Researcher: How does a binder grip a patch made mostly of loops, where aromatic rings lie among glycines that offer little but backbone? That is the problem at this site on UDP-glucose 4-epimerase, and the binder is a nanobody.

The target sequence is: MKRLSSTPKALEVVTMLEDKFGRLMFYQAGGCCEGTQPQCFEEGGFYLRTGDVCIGQIKDFKFWIDKDLFEYWKFSHFELDVVDGFGPGGFSLETPYGKTFKVNYTLFSPDELDQLEPISRFGED

The starting nanobody is: QLQLVESGGGLVQAGGSMRLSCAASRNIELYQMGWHRQAPGKQRELVAKISDVGIMYADSVKGRFTISRDNTKNTVYLQMNSLKVEDTAVYYCAARSFRELETYWGQGTQVTVSS

Computed backbone of the complex, before any changes:
Amino acid sequence: MKRLSSTPKALEVVTMLEDKFGRLMFYQAGGCCEGTQPQCFEEGGFYLRTGDVCIGQIKDFKFWIDKDLFEYWKFSHFELDVVDGFGPGGFSLETPYGKTFKVNYTLFSPDELDQLEPISRFGED
Amino acid sequence: QLQLVESGGGLVQAGGSMRLSCAASRNIELYQMGWHRQAPGKQRELVAKISDVGIMYADSVKGRFTISRDNTKNTVYLQMNSLKVEDTAVYYCAARSFRELETYWGQGTQVTVSS
């Protein structure tokens, strides 16, 4: 059972950003404020901390979650999606192109939780 | 805490040029620095950014605007050429450390492009 997927629309935008910027990374921190939306950067554009959690990949670009907030997010499947329009601002790479990444969350069932793929943590193997 | 102060805005004729400056209260080398703009009734949009990993421009300004920085003066610049009426907005300097999620914002400077 994978923790991460993407819509076809989001994958199209990721492909466009890859063509413009090369390798990408995604980062998600919190649940209710500016840092709660997924952020897309060039690889190296956000400095990960030891213990930050990779929950999967979009194409071959890793999606990271803040180490302290993963305890909240470990029960939810993440679907990377995208909408038209400008978000609340910030430095995410999609925003100049009139796009805003978002995540659609769904809680795992008890059976799905038992079948989840393992996560990896930055700097901990 | 990082403080940002914009200057250089004002009234300019369409087709003209203007340079914005953003003075930072601290060393900017470890930050992504950017210019955002907000037209009346619209959401704030990223216009350009600069950092050690590269420079990016919104498609609407590419080829007309140039972002640059002077690390010895802790200052970021936005050179705006071939200005259009649709460039009218409040322009905000913004910064984000590579190690933090918080975005620091300036107070903004008005740019008005008249036909």

Modeller: In general, rings call for close packing and exposed backbone for hydrogen bonds. All the structures and binding effects here are computed rather than measured. Numbering runs sequentially along each chain and follows no antibody scheme. Each mutant is made from, and compared with, the incumbent, meaning the best design so far.

Researcher: Does binding to the target get worse or better with the Q32F mutant?

Modeller: Far worse, the prediction says. The binder's Gln32, in CDR1, rests against the target's Phe91. Phenylalanine might seem a natural partner for that ring, but the mutant has no reliable bound arrangement. A rigid ring may not fit where the flexible amide does.

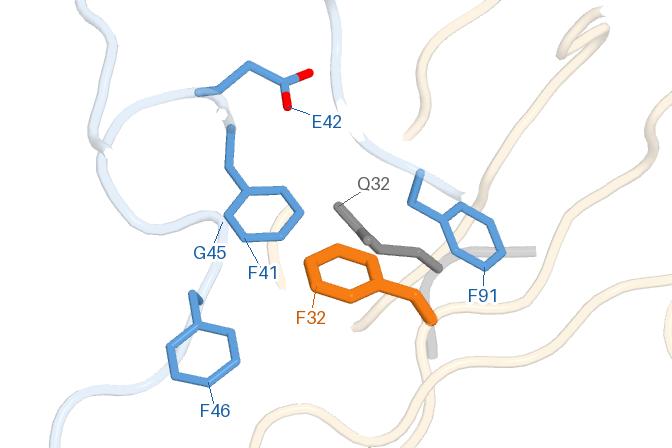
Q32F beside the target's Phe41, Phe46 and Phe91, with the old side chain in gray, the new one in orange and target residues in blue. These views use one predicted model apiece and draw its polar contacts as dashes; only those that persist from model to model count as bonds in the text.

Researcher: Would Q32S leave the nanobody binding any differently from the incumbent?

Modeller: Yes, it is predicted to bind much more weakly, and its placement on the target becomes uncertain. Serine is polar too, but perhaps too short to reach the target's Phe91. With both a larger and a smaller residue failing, glutamine's particular length and shape seem to matter.

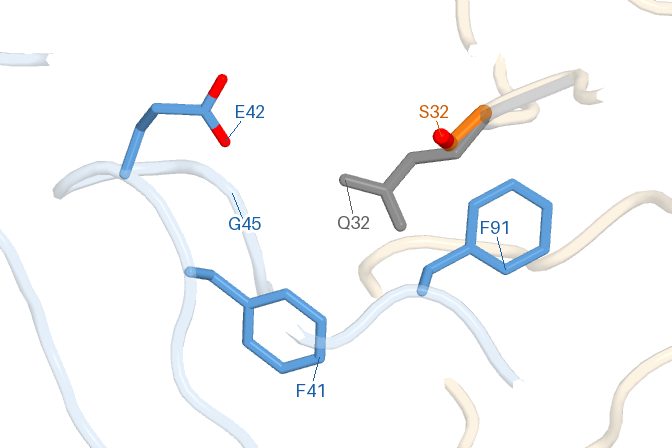
Q32S laid onto the incumbent's pose, near the target's Phe41, Glu42 and Phe91.

Researcher: Does R99Y make this a better binder?

Modeller: Yes, by prediction it does, and this mutant becomes the incumbent. In the binder's CDR3, Arg99 lies against the target's loop residue Tyr47, and Tyr99 keeps that partner. The likely gain is in the quality of the contact: one ring meets another, and there is no long, charged side chain to immobilize.

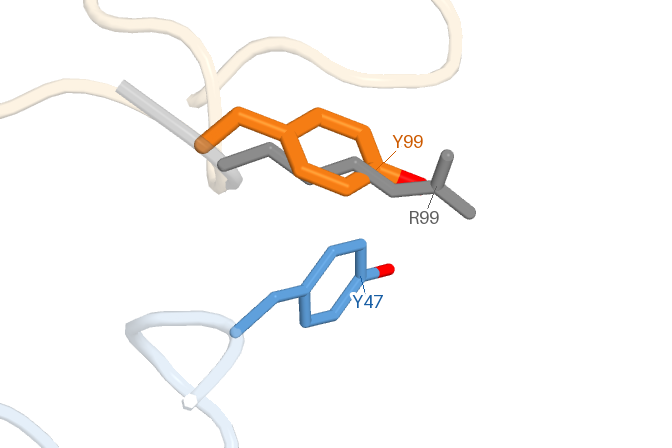
R99Y next to the target's Tyr47.

Researcher: With R99Y in place, can you tell me whether Q32F improves or worsens binding?

Modeller: It worsens predicted binding sharply again. The binder's Gln32 still meets the target's Phe91 in the incumbent, and phenylalanine again leaves no trustworthy complex. The gain in CDR3 does not rescue this substitution.

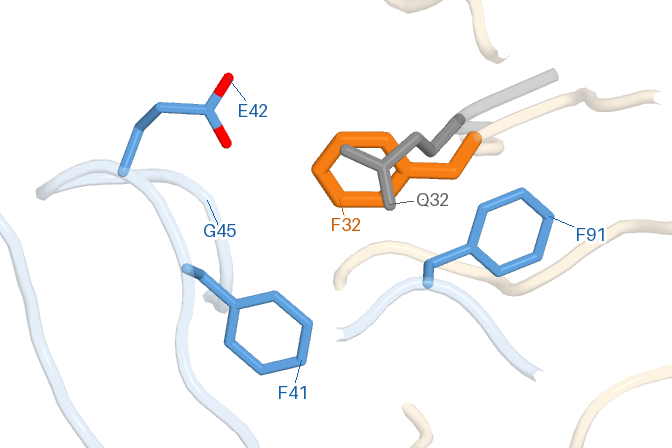
Q32F in the R99Y background, with the target's Phe41, Glu42, Gly45 and Phe91.

Researcher: Is binding worse or better with A95W?

Modeller: Much worse, as modelled. The binder's Ala95, near the start of CDR3, only grazes the target's Phe91, and with tryptophan the nanobody cannot be placed with confidence. So large a ring may disturb the base of the loop, where the binder's Ala94 and Arg96 both meet that same phenylalanine.

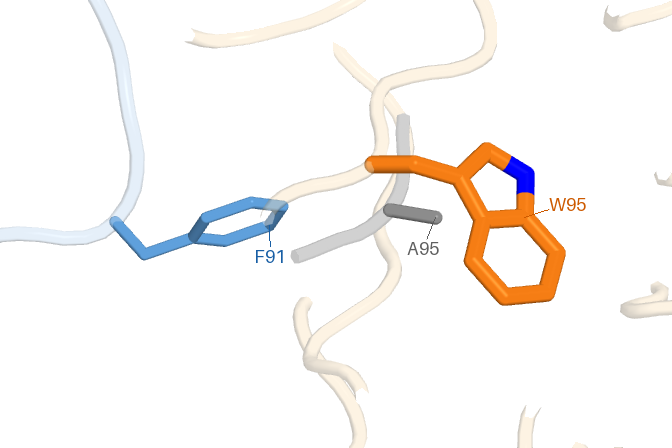
A95W and the target's Phe91.

Researcher: Would the R96Y mutant bind any differently from the incumbent?

Modeller: Yes, far more weakly in the prediction. The binder's Arg96 lies against the target's Phe41 and Phe91 and hydrogen-bonds to the backbone of its Gly45. Tyrosine gives no dependable binding geometry. Arginine can bend along aromatic faces while donating a hydrogen bond, a combination that a stiff ring probably cannot reproduce here.

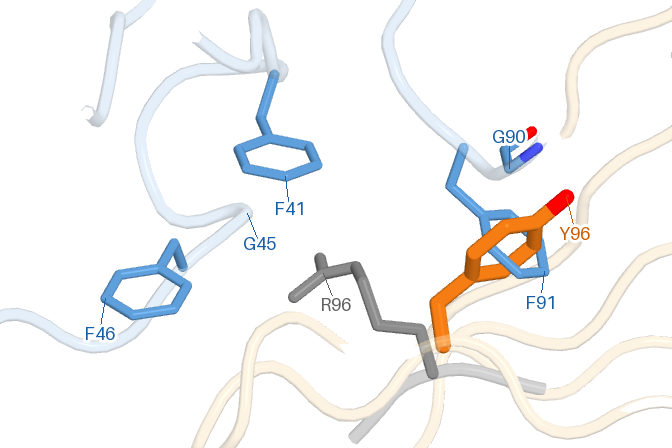
R96Y superimposed on the incumbent's pose, among the target's Phe41, Gly45 and Phe91.

Researcher: Does R96Q make the nanobody a better binder?

Modeller: No, it is expected to be a worse one. The binder's Gln96 keeps contact with the target's Phe91 and hydrogen-bonds to its Gln39, but loses arginine's contacts with its Phe41 and Gly45. Elsewhere, the binder's Gln32 picks up the target's Phe41, and the binder's Val53 the target's Gly44. A flexible polar side chain apparently does part of arginine's job, but the new contacts do not make up the difference.

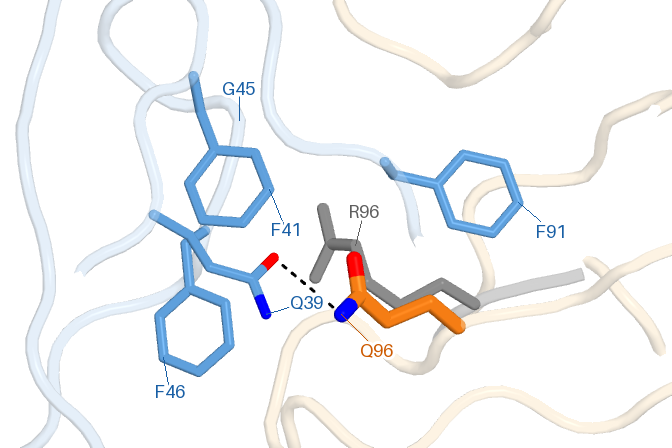
R96Q with the target's Gln39, Phe41, Gly45 and Phe91.

Researcher: Does E100Y improve or worsen binding to the target?

Modeller: It worsens computed binding greatly. The binder's Glu100, in CDR3, hardly reaches the target's Phe46, yet tyrosine leaves the complex without a settled arrangement. So faint a contact does not explain the loss; the charge or the loop's shape may matter.

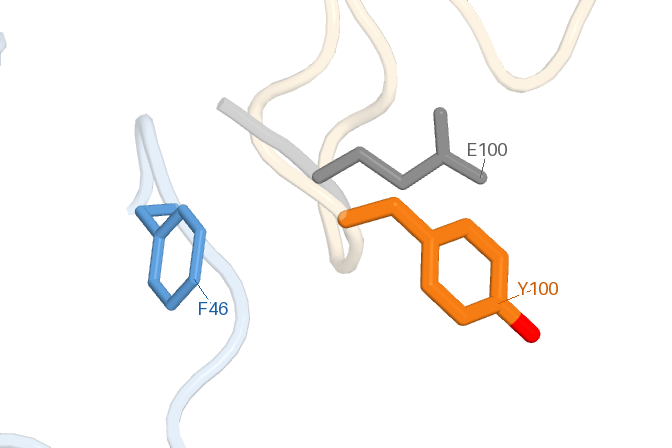
E100Y laid onto the incumbent's pose, beside the target's Phe46.

Researcher: Can you tell me whether binding gets worse or better with Y99L?

Modeller: Far worse, according to the prediction. The binder's Tyr99 sits against the target's Tyr47, whereas leucine yields no convincing bound structure. Hydrophobicity alone seems insufficient. Tyrosine and the original arginine both carry a flat group that can lie along a ring, which branched leucine lacks.

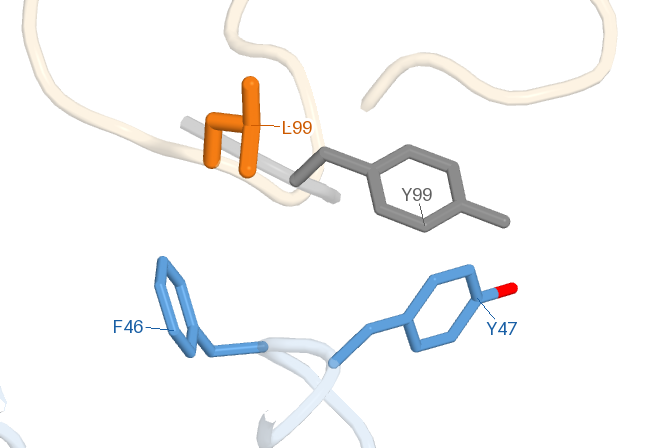
Y99L superimposed on the incumbent's pose, with the target's Phe46 and Tyr47.

Researcher: Would R96W change how the incumbent binds?

Modeller: Yes, it is expected to bind much more weakly. No reliable interface emerges to replace the contacts of the binder's Arg96 with the target's Phe41, Phe91 and Gly45. Both aromatic replacements fall further than glutamine, which suggests that this position needs a slender, flexible side chain despite its aromatic surroundings.

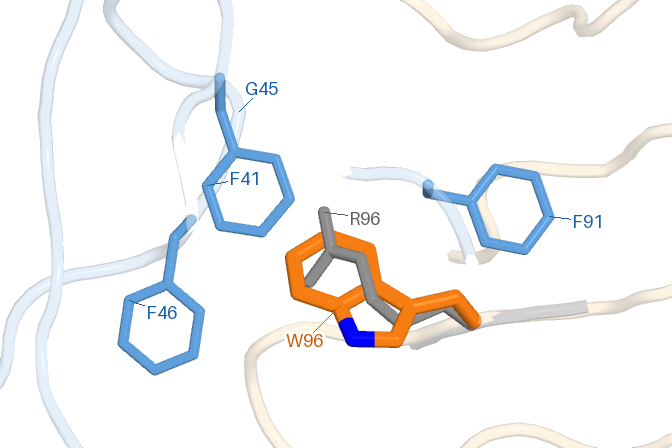
R96W laid onto the incumbent's pose, among the target's Phe41, Gly45, Phe46 and Phe91.

Researcher: Does A95S make for a better binder?

Modeller: Yes, in the prediction it does, and it joins R99Y in the incumbent. The binder's Ser95 only brushes the target's Phe91, just as alanine does, so the contacts do not explain the gain. The small hydroxyl might help steady CDR3, but that is conjecture.

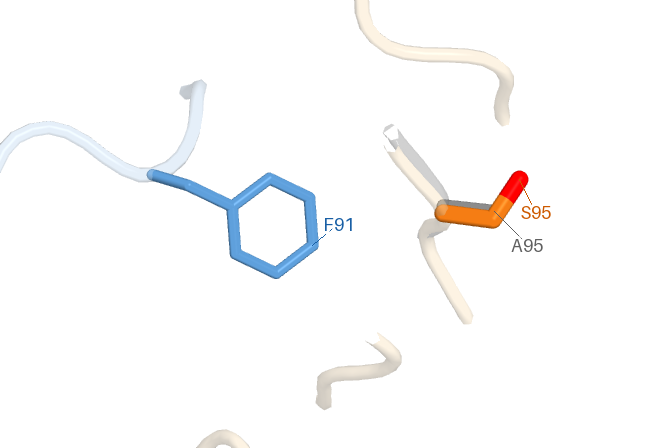
A95S near the target's Phe91.

Researcher: Can you tell me whether V53L improves or worsens binding?

Modeller: It improves modelled binding, so the incumbent is now V53L+A95S+R99Y. The binder's Val53, in CDR2, touches the target's Glu42, and Leu53 does too. Leucine's extra reach may cover the carbon portion of that glutamate more fully, next to its salt bridge with the binder's Lys49.

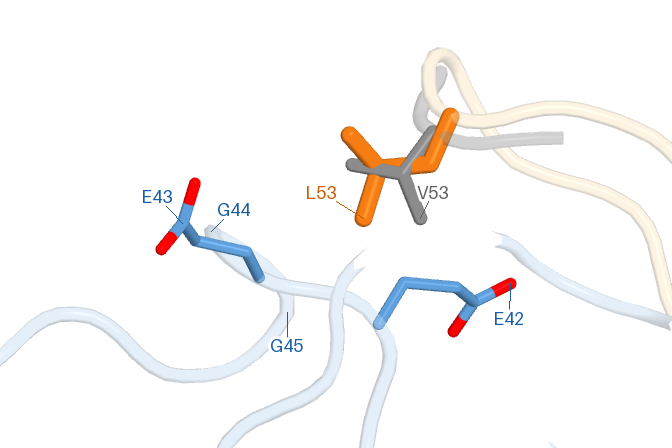
V53L alongside the target's Glu42, Glu43, Gly44 and Gly45.

Researcher: Does binding get worse or better with the L101F mutant?

Modeller: Much worse, as computed. The binder's Leu101, in CDR3, nestles among the target's Tyr27, Ala29, Gln39, Phe41 and Phe46. Phenylalanine loses the target's Phe41 while keeping the others. The hollow probably matches leucine's branched shape better than a larger, flat ring.

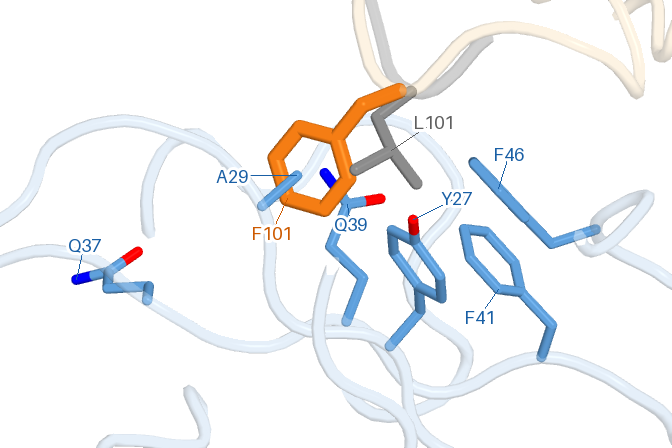
L101F among the target's Tyr27, Ala29, Gln39, Phe41 and Phe46.

Researcher: Would Y99H leave the nanobody binding any differently?

Modeller: No, predicted binding is essentially the same, and the incumbent keeps tyrosine. The binder's His99 still lies against the target's Tyr47 and adds a backbone hydrogen bond with its Arg49. The smaller ring seems adequate, and the added bond brings no net advantage.

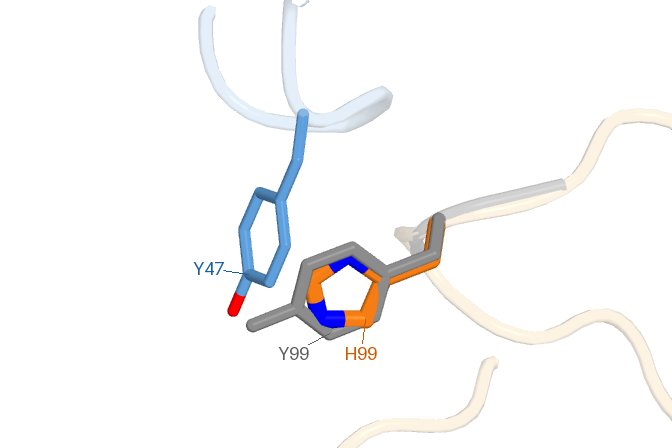
Y99H beside the target's Tyr47.

Researcher: Does F98R make this a better binder?

Modeller: No, a far worse one by prediction. The binder's Phe98, in CDR3, presses against the target's Gly45 and Tyr47, and its backbone hydrogen-bonds to that tyrosine's backbone. With arginine, no bound position is well supported. The ring plausibly covers the flat surface at the glycine and holds the backbones in register, which a mobile, charged side chain may fail to do.

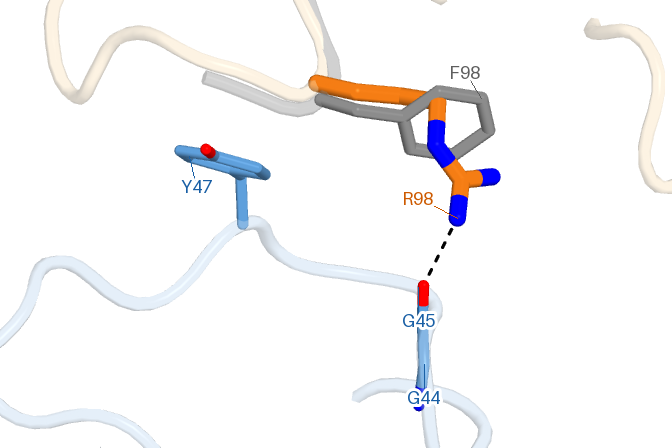
F98R with the target's Gly44, Gly45 and Tyr47.

Researcher: Does S95L improve binding or worsen it?

Modeller: It worsens predicted binding by a wide margin. The binder's Ser95 and its leucine replacement both make only glancing contact with the target's Phe91, so that contact offers no explanation. Since alanine and serine are accepted while leucine and tryptophan are not, I infer a size limit at the base of CDR3.

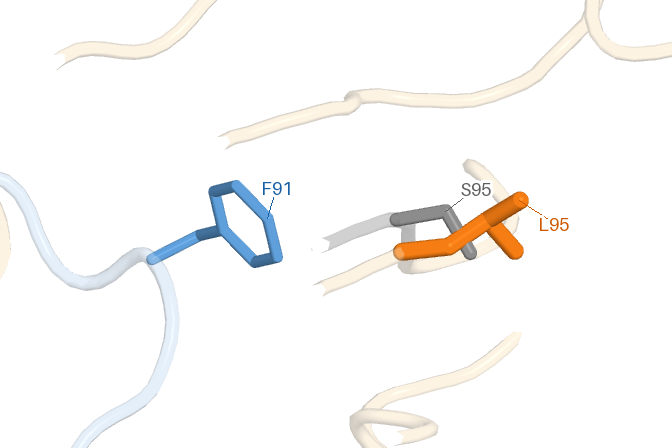
S95L and the target's Phe91.

Researcher: Is binding worse or better with Y99F?

Modeller: Most likely neither, going by the prediction, so tyrosine stays. The binder's Phe99 meets the target's Tyr47 as tyrosine does, suggesting that the ring does the work and the hydroxyl adds little.

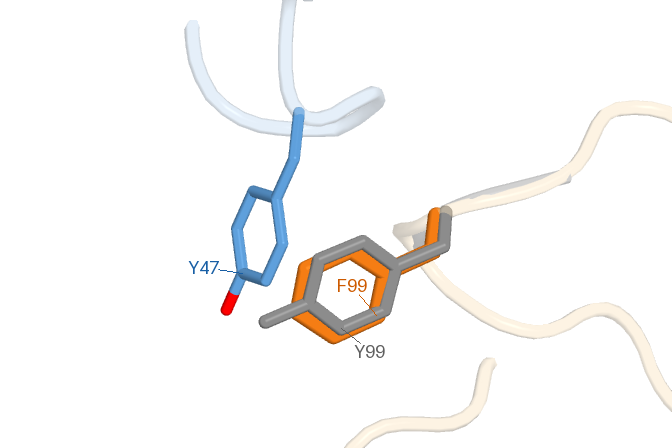
Y99F next to the target's Tyr47.

Researcher: Which design ranks highest overall?

Modeller: V53L+A95S+R99Y, which is predicted to bind far better than the starting nanobody and has a confidently modelled interface.

Its sequence is: QLQLVESGGGLVQAGGSMRLSCAASRNIELYQMGWHRQAPGKQRELVAKISDLGIMYADSVKGRFTISRDNTKNTVYLQMNSLKVEDTAVYYCASRSFYELETYWGQGTQVTVSS

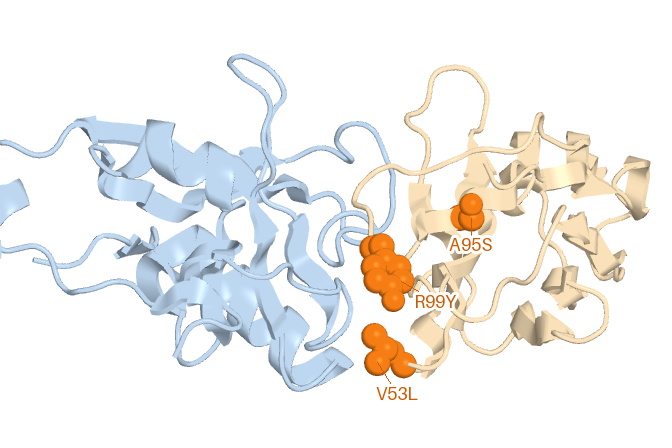
The whole final complex, with the target in pale blue, the binder in pale orange and the side chains of V53L+A95S+R99Y as orange spheres.

Researcher: What does this target want from a binder?

Modeller: The predictions favor a close fit around the target's Phe91, supplied by the binder's Gln32, Lys49, Ala94, Arg96 and Thr103. Glutamine at 32 and arginine at 96 outrank every replacement tried. Along the target's Gly45 to Tyr47, they favor the binder's Phe98 and a ring at 99, whether tyrosine, phenylalanine or histidine. Leucine suits binder position 101, in the hollow by the target's Phe41, and position 53, against its Glu42. Binder position 95 does best when small, with serine ahead of alanine.

The modelled framework contributes as well, though no substitution tests it. The binder's His36 and Gln43 hydrogen-bond to the target's backbone at Gly90 and Phe86 respectively, while the binder's Leu46 and Met56 cover the target's Pro96.

The predictions argue against aromatic rings at binder positions 32, 96, 100 and 101, bulk at 95, shorter side chains at 32 and 96, arginine at 98 and leucine at 99. Although this site is rich in rings, they reward an added ring only at 99 among the positions tried, and otherwise appear to favor side chains matched to the shape of the available space.